Side-chain substitutions in a minibinder against the chaperone CsgH

A protein surface built largely from small and polar residues offers a binder little to bury. The site studied here, on the curli-like amyloid fiber formation chaperone CsgH from Agrobacterium, posed this problem: its strands and loops were rich in serine, glycine, alanine and glutamine, groups that water already solvates well. All structures and effects on binding described below were computed by structure prediction, and none was measured in a laboratory.

The target sequence was: MVPFFLNALFADGAIAQSSDIYLGTVTDERVTRCGILVNADDMIRIEPFLEGRKDLQGRVVLDLIKDSAAGKSQSRQASGFANGAAGKILASTGRPSDVTVVLTATDRSGKALCEMRRSMKFDAAPTKI

The 79-residue starting binder was: MEKKEIKVTIKELKINEKNLKELEKEELELLKKFLKDAYEEIKINVEGAINADLEFNFIAEIKGKEVLKLRVEIKVVKV

Modelled complex:
């Protein structure tokens, strides 16, 4: 948990809005870190991130593989990125579900920048009163 | 308001009517929820996409039997 509430404002009632960070494997020195941000509210929202040199250009592919009581789903989103535009992919899925996330980022020549495979389980959303 | 061009291509839609007709009331509600969730998933991802290629493959499987398969490709281009 990031101590972003250092000024005694930490962890008030707003803690329900925090995102979990899952780090991927950096495969190139131009990248400082990469991964996904997961926000588990009524819907599961997953956003890839890639941090590094601002002149870096390439492609991000995000695959979600989901199993639920009623069936299976798979989605793939692919987009180019340049100069910090990698945050334009937002994948979402419902709950409860078992989700496998596969993240792949490459530069324009096809060289690997980031790789991630992570399996997660999400229970039913909390009941709202 | 930004303008987007959205091209939707249905690559496959298969409905197994026999397996669909065999569903009991509770199983039919599971199918309805699955379809609602699929619609919301497509909607949210398309709304958030900018110059992206999206692919969705939904397979509803109830009692270990395939009831419905839907495969969709969507290209979103900012105009």
């Amino acid at each position: 948990m990031v101590p972003f509430f250092l000024n005694a404002l930490f962890a008030d009632g707003a803690i329900a809005q925090s995102s979990d960070i899952y780090l991927g494997t950096v495969t190139d020195e131009r990248v400082t870190r990469c991964g996904i941000l997961v926000n588990a509210d009524d819907m599961i929202r997953i956003e890839p991130f890639l941090e590094g040199r601002k002149d870096l250009q390439g492609r991000v592919v995000l695959d979600l593989i989901k199993d639920s009581a009623a069936g299976k789903s798979q989605s793939r989103q692919a987009s180019g990125f340049a100069n910090g535009a990698a945050g334009k992919i937002l994948a979402s899925t419902g709950r409860p579900s078992d989700v496998t996330v596969v993240l792949t980022a490459t530069d324009r020549s096809g060289k690997a920048l980031c790789e991630m495979r992570r399996s997660m389980k999400f229970d039913a959303a909390p009941t709202k009163i | 308001m930004e303008k987007k061009e959205i091209k939707v291509t249905i690559k496959e839609l298969k409905i197994n009517e026999k397996n669909l007709k065999e569903l009991e009331k509770e199983e039919l509600e599971l199918l309805k929820k699955f379809l609602k969730d699929a619609y919301e998933e497509i909607k949210i991802n398309v709304e958030g996409a900018i110059n992206a290629d999206l692919e969705f493959n939904f397979i509803a499987e109830i009692k270990g039997k395939e009831v419905l398969k839907l495969r969709v490709e969507i290209k979103v281009v900012k105009v």

In the starting model, the binder's second strand ran antiparallel to target residues A70 to S79, joined to them by backbone hydrogen bonds. Its second helix lay alongside, with F34 against target A70 and G71, E41 in a salt bridge with target K66, I44 against target M43, and N45 hydrogen bonded to target Q77 and S92. Each mutant was made from the best design so far and compared with it.

Binding with N51M and D53E, both in the second strand, was predicted to worsen. The two positions kept their backbone hydrogen bonds to target S79 and A78, and the longer E53 added a salt bridge to target R59. These contacts did not explain the decline, and the pair was discarded.

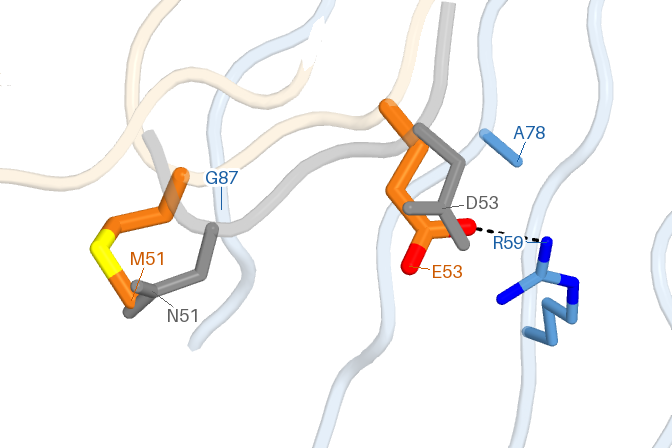
Substitutions N51M and D53E near target R59, A78 and G87, with old side chains in gray, new ones in orange and target residues in blue. In every panel, a dashed line is a polar contact in that particular model; the text counts only contacts that most of the models share.

The complex between the target and the F56H mutant was predicted to be tighter than the starting complex. Histidine rested against target S75 as phenylalanine had, while binder E41 gained a backbone hydrogen bond with target S92. A smaller, polar ring plausibly made a better neighbor for a serine hydroxyl. F56H was carried forward.

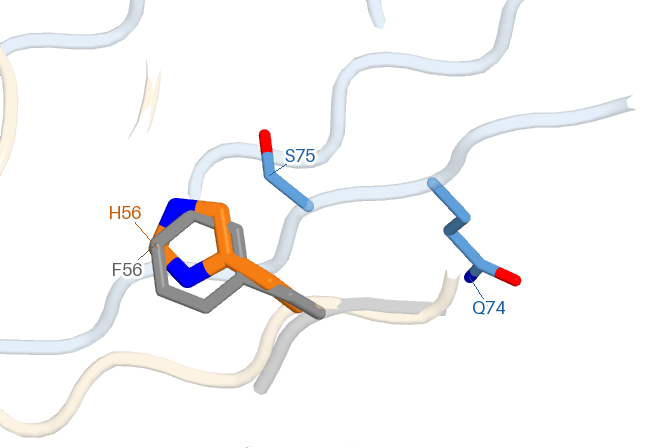
Substitution F56H beside target Q74 and S75.

The next mutant combined E24S, E40R and E61D, and was expected to bind more strongly than the best design so far. Loop position 24 made no lasting contact before or after. In the helix, R40 reached target M43, which E40 had not, perhaps by using the hydrocarbon stem of arginine. D61 preserved the backbone bond to target A70, and binder I62 now also settled against that alanine. All three substitutions were retained, although none could be credited individually.

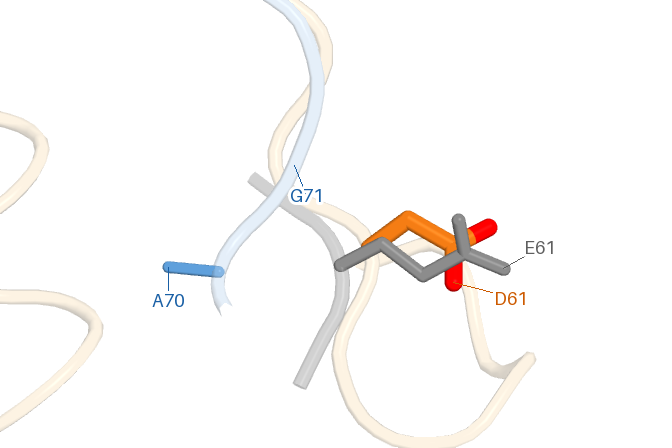
Substitution E61D beside target A70 and G71.

With V67I, predicted binding held about level. This position in the third strand had no persistent target contact as either residue, so the extra carbon presumably had nothing to act on. Valine was kept.

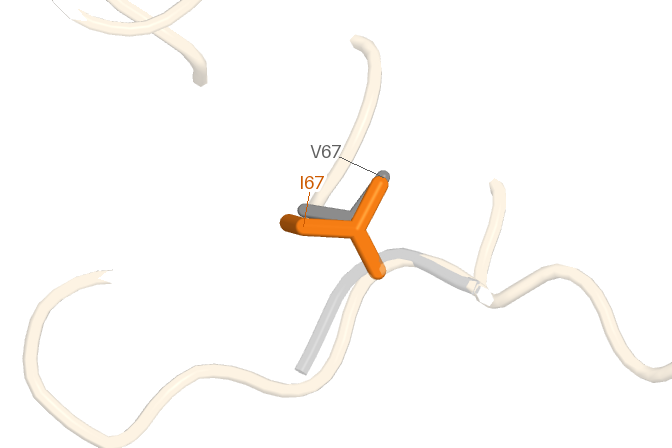
Substitution V67I, with no target residue close enough to be drawn.

The complex with the L30N, A52I and A60F mutant was predicted to be far weaker, and no reliable binding position was found for it. The original residues had only grazed the target: L30 at A70, A52 around A78, S79, K88 and I89, and A60 at A70 and G71. Enlarging two alanines of the pairing strand may have crowded the interface, but the three effects could not be separated. The mutant was dropped.

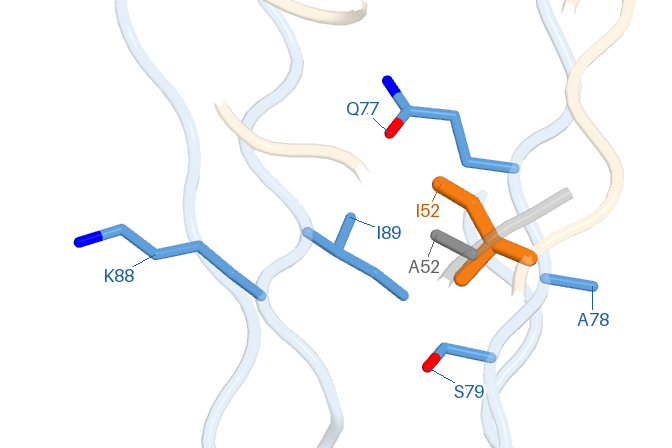
Substitution A52I among target Q77, A78, S79, K88 and I89.

A mutant carrying L30I, F34Y and I44L, all in the second helix, was expected to bind more weakly than the best design so far. I30 still only brushed the target, Y34 formed hydrogen bonds to target S68 and the G71 backbone, and L44 moved to target L90 from the M43 and S92 that isoleucine had touched. The binder sat differently, and its D37 took over the salt bridge to target K66 from E41. The new bonds apparently did not repay this rearrangement, and the substitutions were set aside.

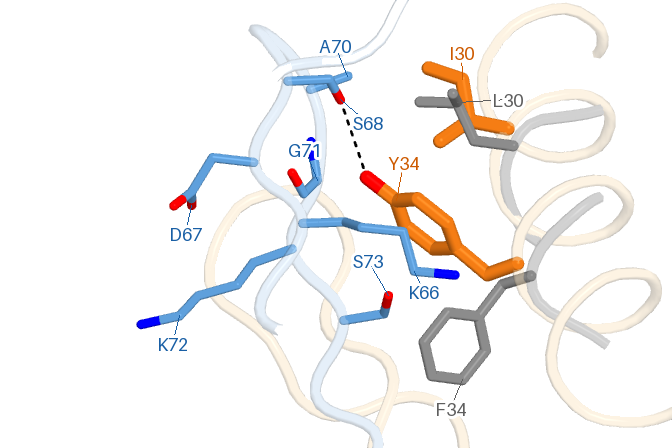
Substitutions F34Y and L30I near target S68, A70, G71, K72 and S73, with the old binder laid onto the new pose.

Binding with A52L and N57Q was predicted to worsen sharply. Q57 kept the backbone bond to target Q74, whereas L52 retained just a glancing contact with target A78. Three contacts disappeared elsewhere: binder E41 with target S92, binder N45 with target A91, and the backbone bond from binder I50 to target K88. This end of the interface seemed to have loosened, and neither substitution was kept.

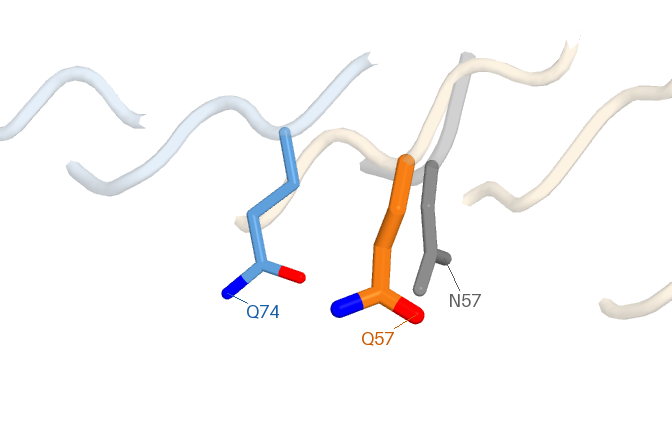
Substitution N57Q beside target Q74.

The complex with the single mutant A52M was also predicted to be far weaker. Methionine leaned on target Q77 and I89 more fully than alanine had, yet the same three contacts were lost. Together with the isoleucine and leucine mutants, this suggested that a large side chain at position 52 wedged the partners apart. Alanine remained.

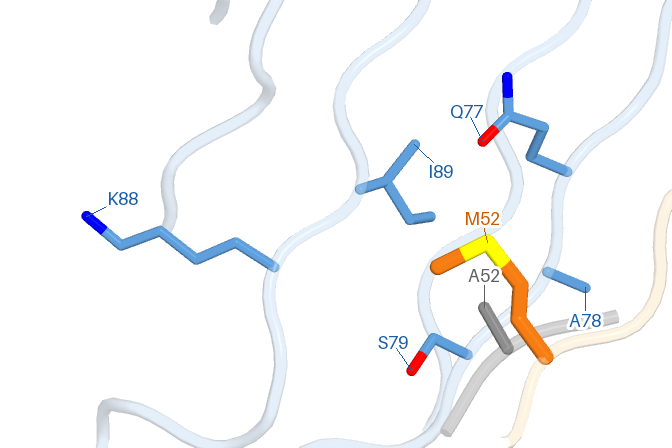
Substitution A52M among target Q77, A78, S79, K88 and I89.

The L30Q mutant was expected to bind about as strongly as the best design so far. Glutamine, like leucine, merely skimmed target A70, so polarity appeared to matter little at this margin of the helix. The substitution was not adopted.

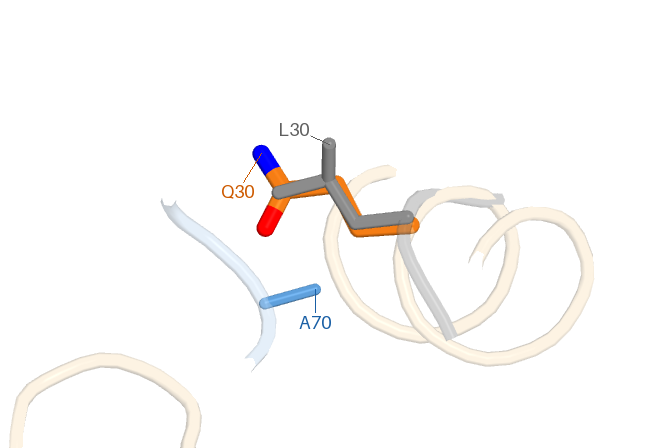
Substitution L30Q beside target A70.

With F34D and E41Y, predicted binding fell steeply. D34 gave up the ring's contacts with target A70, G71 and K72 and took the salt bridge to target K66 that E41 had supplied. Y41 hydrogen bonded to target S75 and Q77, but the binder moved, and its I44 left target M43 and S92. Relocating the charge probably could not preserve the seating of the helix, and the pair was rejected.

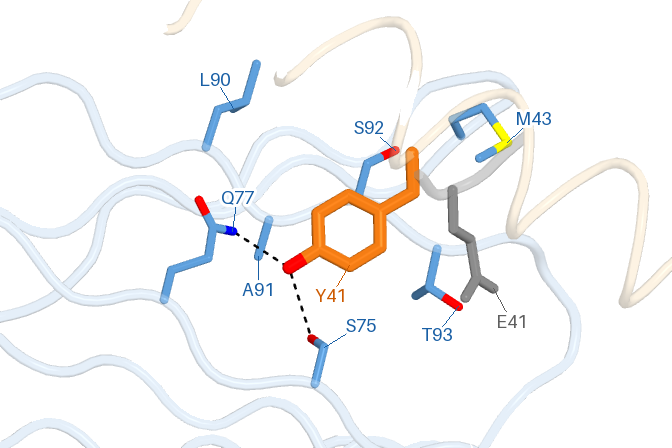
Substitution E41Y near target S75, Q77, A91, S92 and T93.

The complex with the F34E and I62R mutant was predicted to be much weaker than that of the best design so far. E34 bonded to target K66 and S73, and R62 added a hydrogen bond to the target K72 backbone while staying against A70. The binder was displaced, however: its E41 lost target K66, S92 and T93, and its R40 approached the like charge of target R45. An acid at position 34 may have competed with E41 for one lysine. Neither substitution was retained.

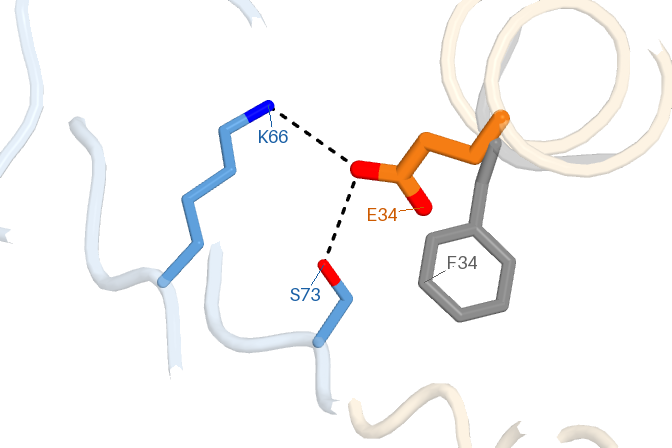
Substitution F34E near target K66 and S73, with the old binder laid onto the new pose.

The N45D mutant was expected to bind about as well as the best design so far. Aspartate preserved the contacts of asparagine with target A91 and S92 and added a hydrogen bond to target Q77, while binder R40 gained a salt bridge to target D42. The cost of removing water from a charged group may have offset these additions. Asparagine stayed.

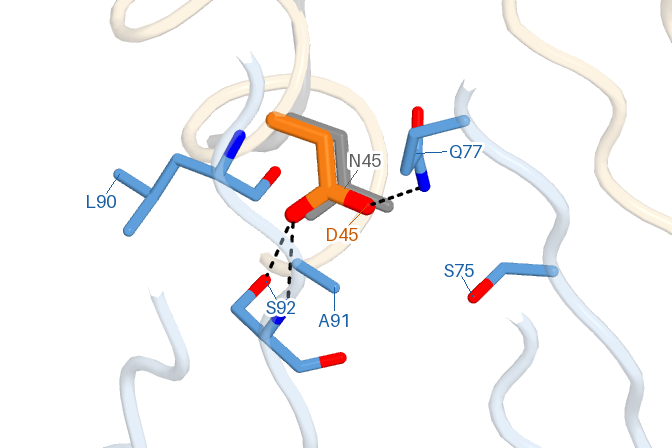
Substitution N45D near target Q77, A91 and S92.

Binding with I44K and F58H was predicted to improve. K44 lay against target M43 and S92, as isoleucine had. H58 kept the ring contact with target S73 and added a hydrogen bond that phenylalanine could not make. Binder E41 traded its bond with target S92 for one with T93, and binder N45 exchanged contact with target A91 for Q77. Both substitutions were carried forward, with their separate contributions unresolved by this comparison.

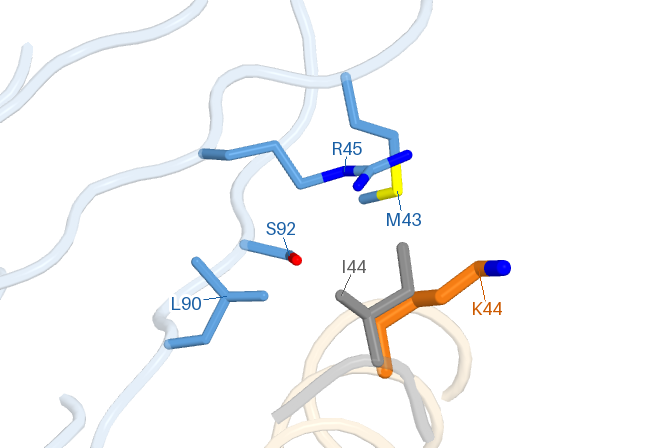
Substitution I44K near target M43, R45, L90 and S92.

The complex with the reversion K44I, which left H58 in place, was predicted to be far weaker. Isoleucine touched target M43 but no longer S92. Lysine therefore mattered in this background, possibly because its flexible chain could span both residues while leaving its charge in water, although one lost contact hardly explained so large an effect. K44 was kept.

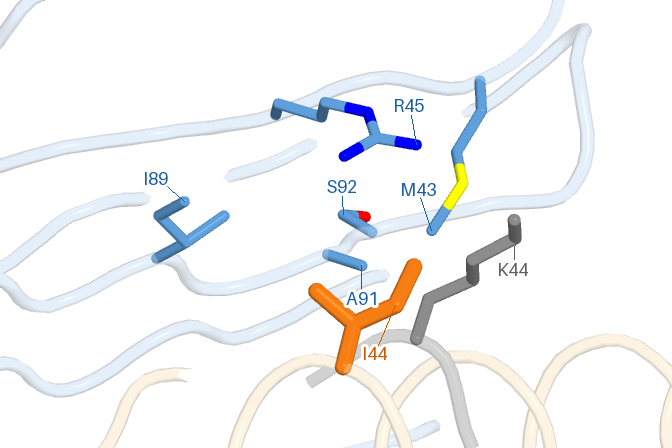
Substitution K44I near target M43, R45, A91 and S92.

The L54V mutant was expected to bind much more weakly than the best design so far. Valine still met target Q77, but binder N45 lost that glutamine and binder I50 came away from target K88. The shorter side chain may have given too little support between the strand and helix. Leucine was retained.

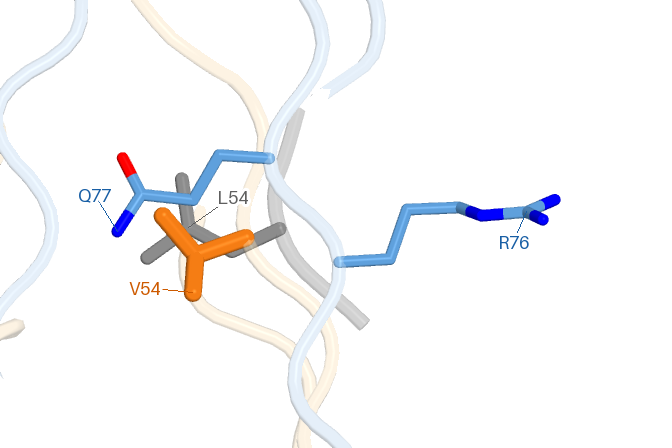
Substitution L54V beside target R76 and Q77.

With F34L, A49Y and I59V, predicted binding declined greatly. L34 touched target S73 instead of A70, G71 and K72, and Y49 in the loop only grazed target K88. V59 paired with the backbone of target Q74 where I59 had paired with K72, indicating that the strand had slipped by two residues. Binder K44 also lost target M43. No single substitution could be blamed, and all were discarded.

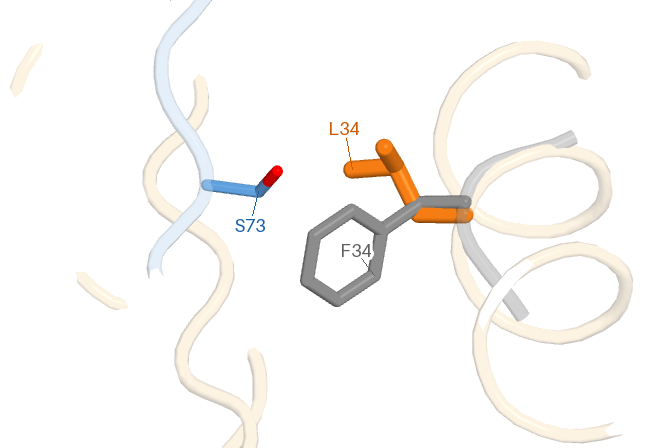
Substitution F34L beside target S73, with the old binder laid onto the new pose.

The complex with the L54F mutant was predicted to be far weaker than that of the best design so far. The ring maintained contact with target Q77, but binder K44 left target M43 and binder I50 lost its backbone bond to target K88. Since both a smaller and a larger residue had fared badly, position 54 seemed to need the particular size and shape of leucine, which stayed.

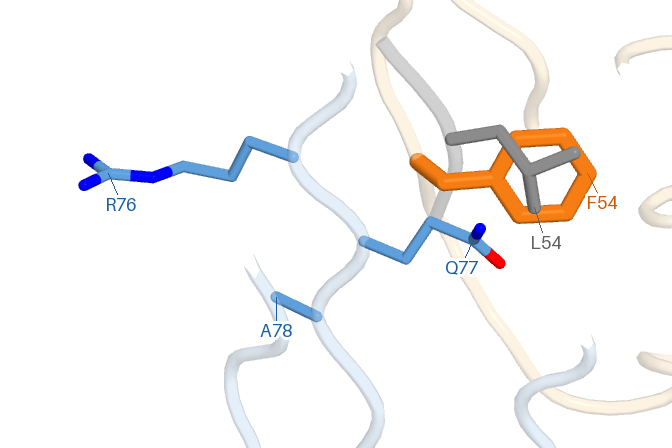
Substitution L54F beside target R76, Q77 and A78.

The best design overall carried E24S, E40R, I44K, F56H, F58H and E61D. It was predicted to bind far better than the starting design, through a confidently modelled interface.

Its sequence was: MEKKEIKVTIKELKINEKNLKELSKEELELLKKFLKDAYREIKKNVEGAINADLEHNHIADIKGKEVLKLRVEIKVVKV

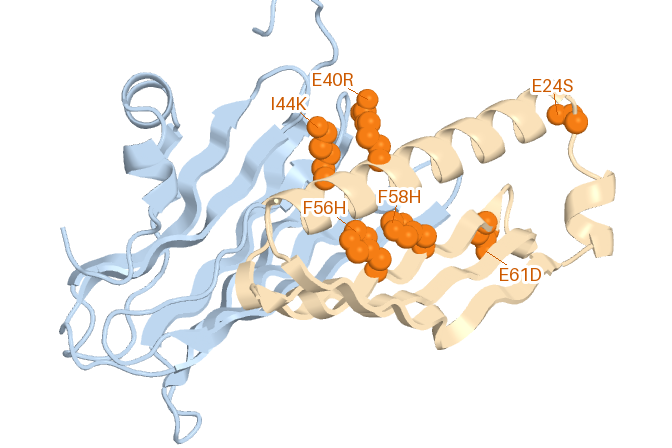
The final complex, with the target in pale blue, the binder in pale orange and the side chains that differ from the start as orange spheres.

For this target, the predictions favored a strand held in register by backbone bonds from binder positions 53, 55, 57, 59 and 61, with I50 securing one end at target K88. Along it they favored a small residue at 52, leucine at 54 against target Q77, and a polar ring at 56 against target S75; histidine at 58 bonded to target S73, though its own benefit was not isolated. On the helix, they favored an acid at 41 for target K66, lysine at 44 across target M43 and S92, and asparagine or aspartate at 45. Phenylalanine at 34, covering target A70 to K72, was never bettered, but its replacements were tested only in combination. The changes to avoid were bulk at 52, a different size at 54, and new polar contacts that unseated the helix, since additional hydrogen bonds and salt bridges did not by themselves improve predicted binding.